A binder for this site on a CYTH domain-containing protein from flowering plants (Mesangiospermae) has to cover a chemically mixed surface. Greasy side chains lie among small polar groups and charges, spread over helices, strands and loops, and burying the former without stranding the latter is the problem. All structures and effects described here came from computation, not from experiment.

The target sequence: MEVEVKLRLQDASAYRQLTSILSPFHSKTLHQENLFFDTPTNTLSSQLSVLRLRFLNKDARCIVSLKSKPTLVDGVSRVAEDEEELDPCSARACVEDPARLGKIESRILKRVKEEFGVGEEVGFVCLGGFENKREVFNWKNLKLEVDETKYGFGICYELECESEDPDGVKKLLEEFLKENGIGYSYSKMTKFAVFRSGKLP

The starting minibinder, 78 residues long: QKIFDFDYKTKNPELKKLYDRLEKIAENVGPDSIDEAYDILDEFLDNVLGDDDFGESTQKFFFFFFAVLDVIRAKLAQ

Structure prediction before any mutation:
Amino acid sequence: MEVEVKLRLQDASAYRQLTSILSPFHSKTLHQENLFFDTPTNTLSSQLSVLRLRFLNKDARCIVSLKSKPTLVDGVSRVAEDEEELDPCSARACVEDPARLGKIESRILKRVKEEFGVGEEVGFVCLGGFENKREVFNWKNLKLEVDETKYGFGICYELECESEDPDGVKKLLEEFLKENGIGYSYSKMTKFAVFRSGKLP
Amino acid sequence: QKIFDFDYKTKNPELKKLYDRLEKIAENVGPDSIDEAYDILDEFLDNVLGDDDFGESTQKFFFFFFAVLDVIRAKLAQ
């Protein structure tokens, strides 16, 4: 179970203010290409599940993820998540030909086939996706992720922090943002939901 | 024929009305159907900030809404 605080930053100015203030704590930058897959009849979506290939820093790494039954309430996200690293070349081939997802060696894809009744011959389709630039900071023993997400219909900015104490972390982050005059709201939609909706929240 | 593989049954009568309206749009697609669907999404976002089934019901509605948009776009492309 992944539990995280998820706060939407008001605009590009809020994003720049936050990343500037956090700059002494910067750890790394991740350039993510996120691509999503389902069957033509939305088999995974009908069970509130999401299958994603994420390429990091152009095809340097690829992570396949299965997310199930997400909730997002008052800026706190809860989701069952399972992940596996894949060979990036094999994963890119699946983007070009999604039928390959039924055939490659993968613990996650075996799990998808078994749990959702999807056979090797079932056609997966690529739903498309979005690019995300993730800035990672180590601040007050928290791993903060500050995202610039580029959709085909616009750009969103978010602050995320995974925690076993989401209410405490949410309070701490809200106080920090308010003290610095950084505009924010509780995120009401996952990035996947925003992407699929076709419009900014 | 079942358009979607969704179990979207709900005991919330306001949410049921939104599901029914979206399903009707998907059955009778026209030039305004995208705008009509987004109006329903806006109504959901404005009115669902209540107390029952809040997290899971919200996700079920989003995923159903996405499937309806897929149907609308496919029919408009024909």

In the starting model, the binder's third helix laid Phe62, Phe63 and Phe66 against the target and paired Asp70 with the target's Arg196. Its second helix contributed Tyr38 and Asp42, and an N-terminal loop added Phe6. Each variant was built on the best design so far, called the parent.

## Variant 1: F62E/R73Y

Within the binder, the F62E/R73Y changes decreased predicted affinity for the target. Both lay in the third helix, where Phe62 had rested against the target's Met189 and Arg73 had only grazed Arg196, Ser197 and Gly198. The variant could not be placed reliably. A carboxylate is a poor partner for methionine, which may explain the loss, though neither change was tested alone.

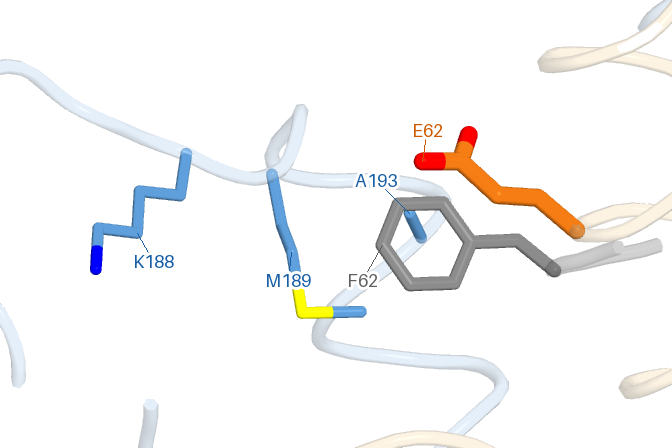
F62E near the target's Lys188, Met189 and Ala193, with the old side chain in gray, the new one in orange and target residues in blue. These views use one predicted model apiece and draw its polar contacts as dashes; the discussion ignores those that don't recur across predictions.

## Variant 2: K60W

Put simply, K60W was predicted to make this binder stick more tightly. Lys60, in the third helix, had touched the target's Leu48; tryptophan kept that contact and also reached Ser46. A broad ring probably covers an exposed leucine better than a flexible, charged chain does. This variant became the parent.

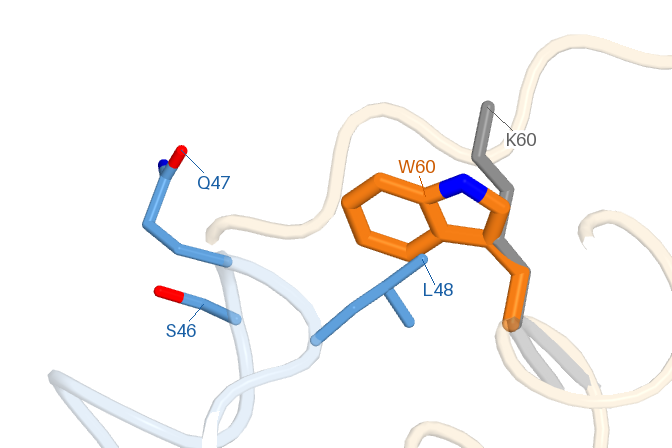
K60W beside the target's Ser46, Gln47 and Leu48.

## Variant 3: L49E/F62W

L49E/F62W seemed to hurt predicted binding badly. The binder's loop residue Leu49 had leaned on the target's Lys188, and Phe62 on Met189. Glutamate might have paired with the lysine, and tryptophan is still aromatic, yet no trustworthy complex emerged. The larger ring may not fit, or the loop may need a hydrophobic residue.

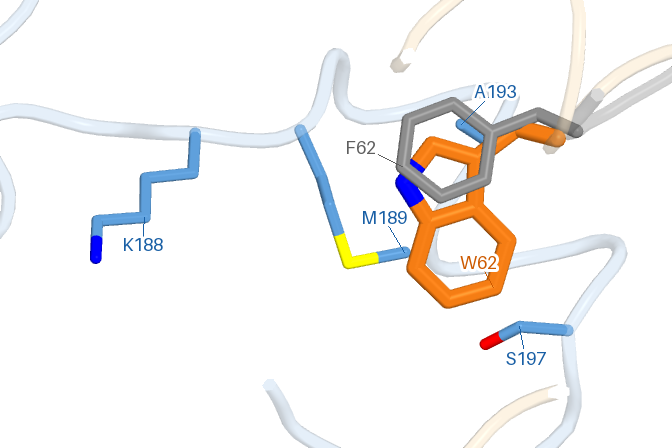
F62W near the target's Lys188, Met189, Ala193 and Ser197.

## Variant 4: F66A/D70E

The predicted affinity conferred by F66A/D70E trailed that of the parent. The binder's Phe66 had covered Ala193, Arg196 and Ser197 on a target helix, while Asp70 formed its salt bridge a turn away. Alanine removes the ring, and glutamate keeps the charge but extends its reach. Either could have mattered, and the binding geometry was left uncertain.

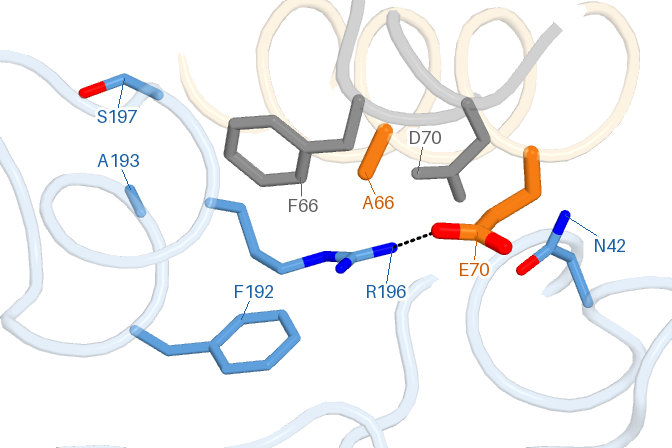
F66A/D70E among the target's Asn42, Phe192, Ala193, Arg196 and Ser197.

## Variant 5: D5H/E56F

In terms of modelled binding, D5H/E56F presumably left the binder on par with the parent. Histidine lost the faint contact between the binder's Asp5 and the target's Ser46. In the third helix, Phe56 touched the target's Leu48, as glutamate had, and added Thr71. Elsewhere, the binder's Asp70 gained a hydrogen bond to the target's Asn42, but its Arg73 approached the like-charged Arg196. Gains and losses may have cancelled, and the parent stayed.

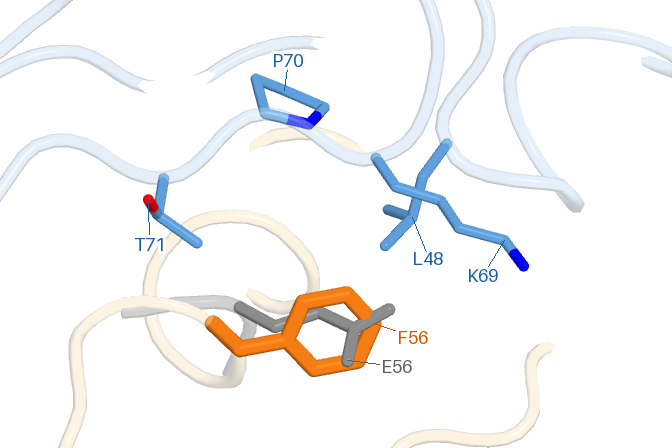
E56F beside the target's Leu48, Lys69, Pro70 and Thr71.

## Variant 6: D5R/F66Y

The D5R/F66Y changes lowered the binder's computed affinity. Arg5, in the N-terminal loop, merely brushed the target's Thr43 and Ser46. Tyr66 kept the target's Ala193 and Arg196 but exchanged Ser197 for Phe192. Its hydroxyl may be awkward to bury there, although losing the aspartate at position 5 could also be responsible.

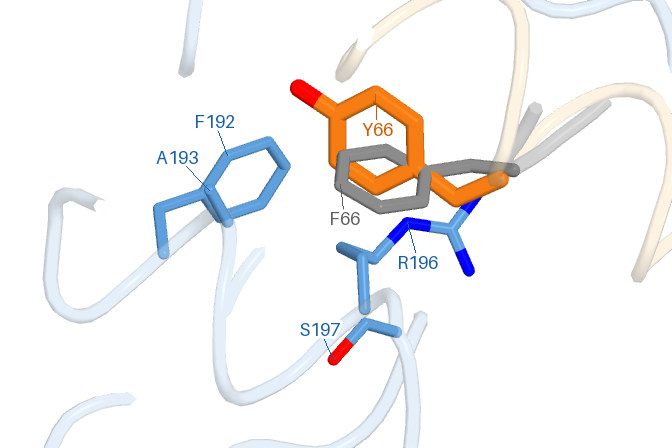
F66Y against the target's Phe192, Ala193, Arg196 and Ser197.

## Variant 7: Y38F/L49I

With Y38F/L49I, the binder was expected to stick about as well as before. Phe38 gave up tyrosine's hydrogen bond to the target's Ser197 backbone but lay against Ser197 and Lys199, while Ile49 loosened its hold on Lys188. The binder's Asp46 gained a salt bridge to Lys188 and its Arg73 a hydrogen bond to Ser197, whereas Phe6's contacts and Asp42's salt bridge disappeared. The hydroxyl looked dispensable amid these trades, but neither change was kept.

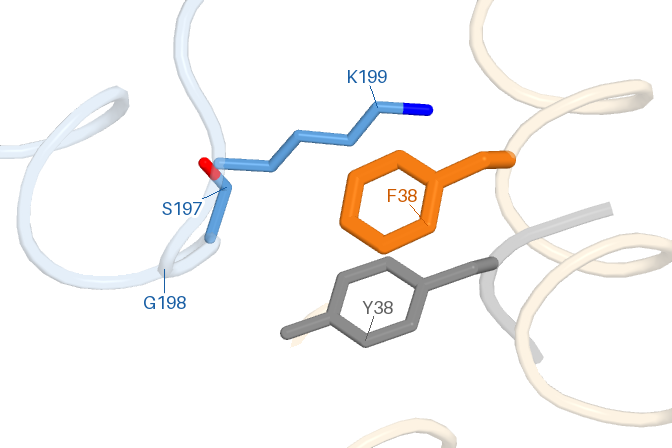
Y38F next to the target's Ser197, Gly198 and Lys199.

## Variant 8: D70K

D70K appeared to damage modelled binding severely. This lone change replaced the third helix's salt-bridge partner for the target's Arg196 with a positive charge, and no dependable binding arrangement was found. Attraction presumably turned into repulsion, making this strong evidence for the value of the aspartate.

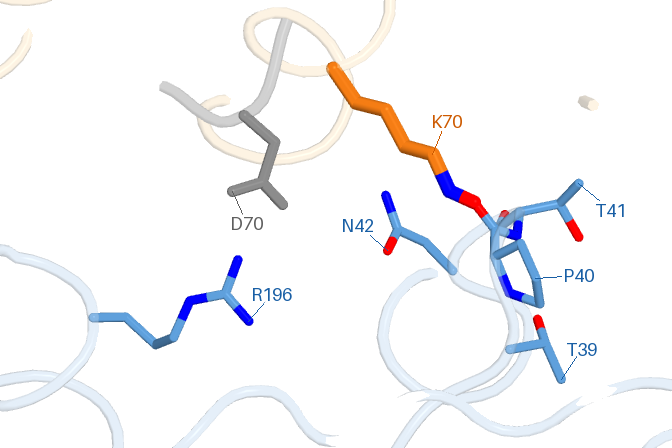
D70K near the target's Pro40, Thr41, Asn42 and Arg196.

## Variant 9: L45I/F65Y

The computed affinity of L45I/F65Y roughly equalled the parent's. In the second helix, Ile45 kept leucine's contact with the target's Met189 and added Pro201. In the third, Tyr65 hydrogen-bonded to the backbone of the target's Ser197, which phenylalanine had only skimmed. However, the binder's Tyr38 moved its own hydrogen bond from Ser197 to Gly198, and Phe6 lost its contacts. The interface seemed rearranged without net benefit, so the parent stood.

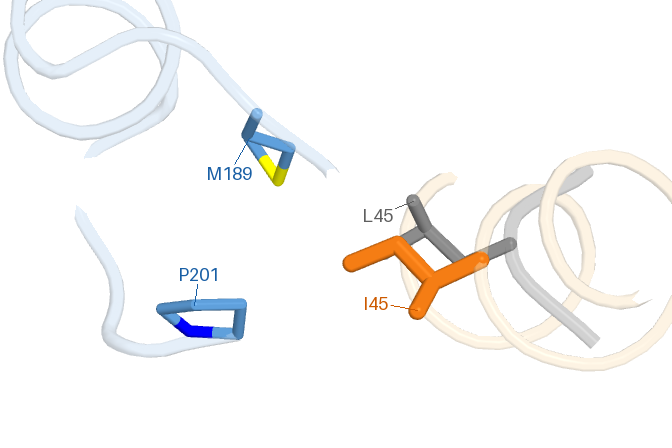
L45I beside the target's Met189 and Pro201.

## Variant 10: F4G/K16R

For binding the target, F4G/K16R made the binder superior to the parent in the prediction. Neither the binder's Phe4 nor its first-helix Lys16 had made a lasting contact. Arg16 made none either, and Gly4 only grazed the target's Thr41. But the binder's neighbouring Ile3 gained a backbone hydrogen bond to the target's Asn42. Glycine may have let the loop settle closer, though its effect was not isolated. Both changes were carried forward.

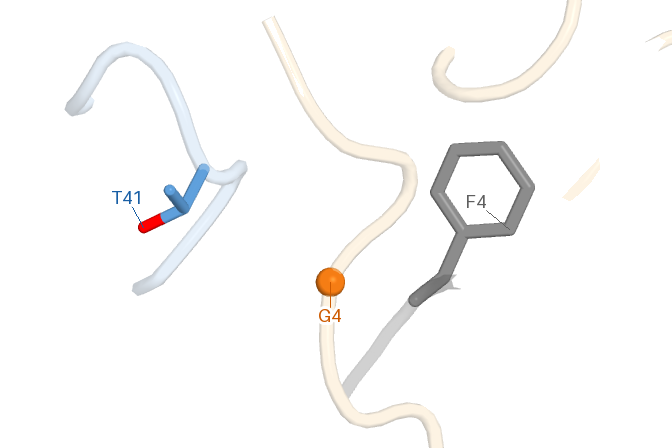
F4G near the target's Thr41, with the old binder laid onto the new pose.

## Variant 11: F6A/F54M

Within the binder, F6A/F54M reduced the expected affinity. Two loop rings went at once: Phe6 had covered the target's Ser45 and Ser46, and Phe54 its Val73. Neither replacement held a contact. The binder shifted, gaining contacts around the target's Lys188 and Met189 but losing Ile3's hydrogen bond and Phe63's grip on the target's Leu48 and Val50. One or both rings probably helped position the binder.

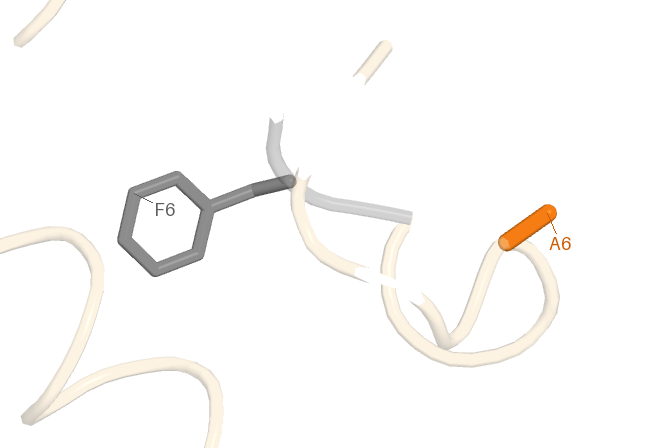
F6A, with the old binder laid onto the new pose and no target residue close enough to draw.

## Variant 12: A67I

In short, A67I was predicted to make the binder stick less tightly. Ala67, in the third helix, had touched the target's Asn42, and isoleucine reached Ser45 as well. Meanwhile the binder lost Ile3's hydrogen bond, Phe6's contact with Ser45 and Trp60's with Ser46. The branched side chain seemingly acted as a wedge, costing more around it than it gained.

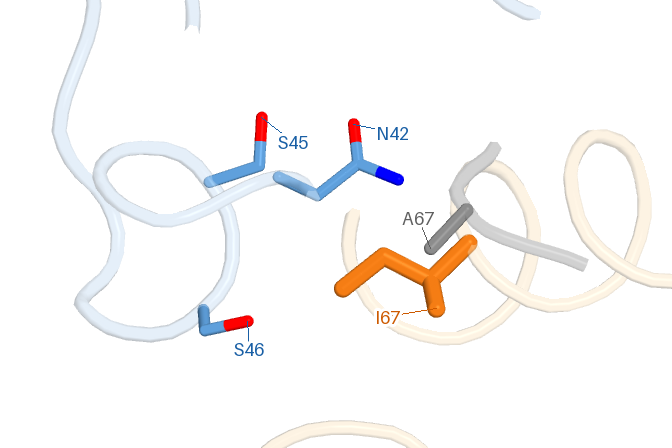
A67I against the target's Asn42, Ser45 and Ser46.

## Variant 13: I40V/L41F

I40V/L41F seemed to help predicted binding. Both changes sat in the second helix, where position 40 made no persistent target contact before or after. Leu41 had scarcely reached the target's Lys199, whereas Phe41 lay against both Lys199 and Ser197. An aromatic face suits the hydrocarbon stem of lysine, so L41F is the likelier contributor, although it was not tested alone. The pair joined the parent.

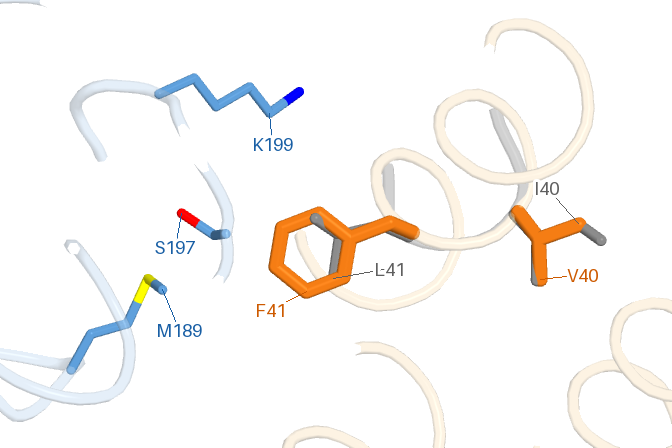
L41F and I40V, with the target's Met189, Ser197 and Lys199.

## Variant 14: D5G

The affinity predicted for D5G fell short of the parent's. Aspartate and glycine alike only brushed the target's Ser46, so direct contacts did not explain the loss. The binder's Gln59 gained a contact with the target's Leu48, but Ile3's hydrogen bond to Asn42 vanished. A second consecutive glycine may have left the N-terminal loop too floppy.

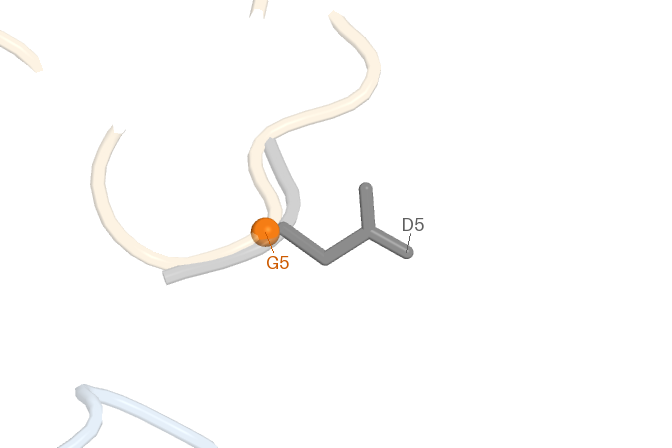
D5G, with no target residue close enough to draw.

## Variant 15: Y38N/F63M

In modelled binding, Y38N/F63M presumably made the binder inferior to the parent. Asn38 lost tyrosine's hydrogen bond and its contacts with the target's Ser197 and Lys199, and the binder's Phe41 also slipped off Ser197. Met63 retained the target's Ser45, Leu48 and Phe192 but missed Val50. Both positions plausibly need a ring to fill their space, though the blame could not be divided.

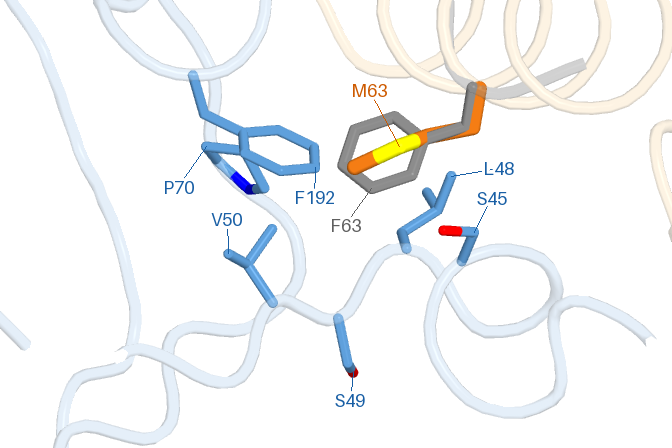
F63M among the target's Ser45, Leu48, Val50, Pro70 and Phe192.

## Variant 16: K2Y/F6S

The K2Y/F6S changes sharply decreased computed affinity. The binder's Lys2 had touched the target's Thr41 and made a backbone hydrogen bond to Asn42, while Phe6 covered Asn42, Ser45 and Ser46. Neither replacement stayed in contact. Ile3's hydrogen bond and Phe63's contact with the target's Val50 went too, despite some gains elsewhere. As in variant 11, removing Phe6 coincided with the loop letting go, suggesting that this ring anchors it.

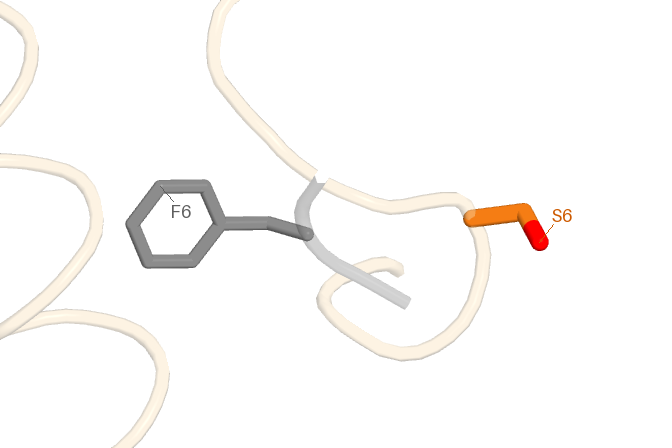
F6S, with the old binder laid onto the new pose and no target residue near enough to show.

## Variant 17: L45M/G55A

Put simply, L45M/G55A was expected to make the binder stick more tightly. In this parent, Leu45 had no consistent target contact, but Met45 reached the target's Met189, and the binder's Phe41 moved from Ser197 to join it. Flexible methionine may adapt well to this hydrophobic spot. Ala55 only grazed the target's Val73, much as glycine had, but could have steadied the third helix. Both changes were kept.

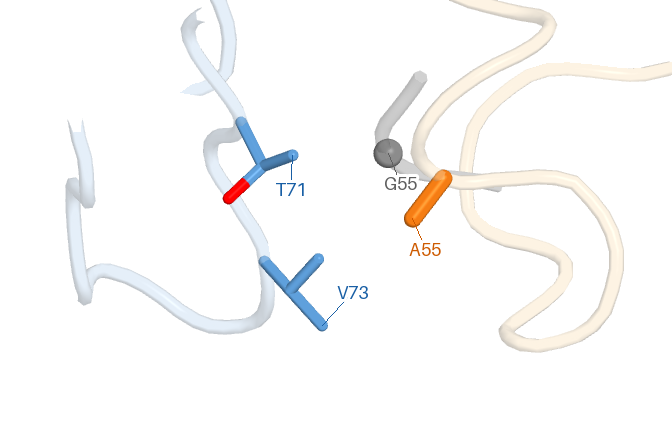
G55A near the target's Thr71 and Val73.

## Variant 18: G50D/T58I

G50D/T58I seemed to matter little for predicted binding. In a binder loop, Gly50 had made no regular contact, and Asp50 formed a salt bridge with the target's Lys188. Position 58, in the third helix, stayed clear of the target either way. An exposed charge pair may barely repay the cost of shedding water. The parent was retained.

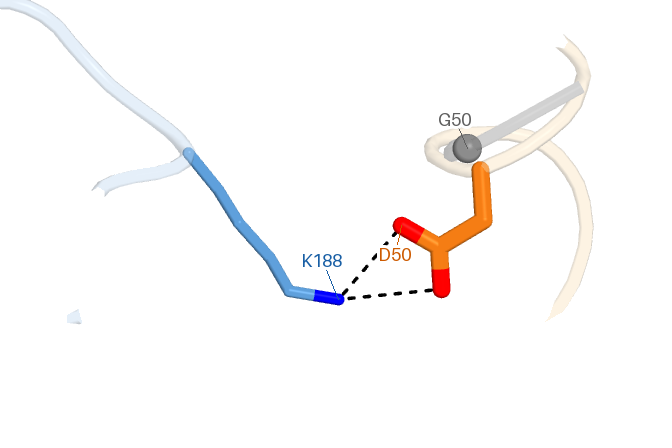
G50D beside the target's Lys188.

## The final design

The best design was variant 17, which carried F4G/K16R/I40V/L41F/L45M/G55A/K60W. Its predicted binding was far better than the starting design's, and its interface was modelled with confidence.

Its sequence: QKIGDFDYKTKNPELRKLYDRLEKIAENVGPDSIDEAYDVFDEFMDNVLGDDDFAESTQWFFFFFFAVLDVIRAKLAQ

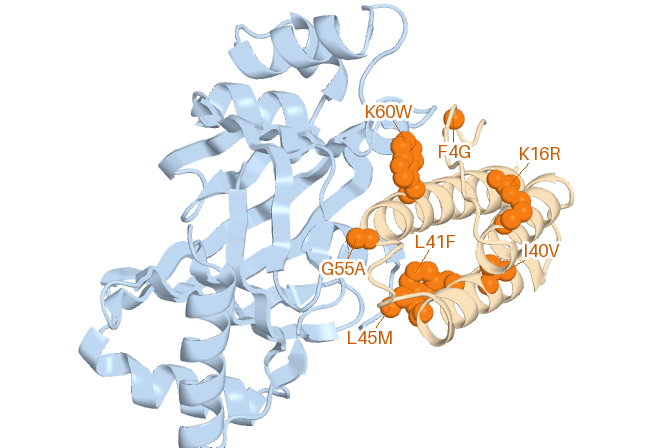
The whole final complex, with the target pale blue, the binder pale orange and side chains that differ from the start as orange spheres.

The predictions favored an aromatic face on the binder's third helix: Trp60 over the target's Ser46 and Leu48, Phe62 on Met189, Phe63 among Ser45, Leu48, Val50 and Phe192, and Phe66 across Ala193, Arg196 and Ser197. They also favored Asp70 opposite the target's Arg196 and a small residue at binder position 67. The evidence for positions 60, 67 and 70 came from single changes, while that for the phenylalanines came from pairs.

On the second helix, the models preferred rings at positions 38 and 41 beside the target's Lys199, with Met45 helping to cover Met189. In the N-terminal loop, they preferred Gly4, Asp5 and Phe6, with Ile3's backbone bonded to the target's Asn42.

By the same predictions, a binder should avoid positive charge at position 70, bulk at 67, glycine at 5 and stripping away the interface rings. Even related aromatics at 62 and 66 appeared only in poorer variants, and extra polar contacts at the rim brought no clear computed gain.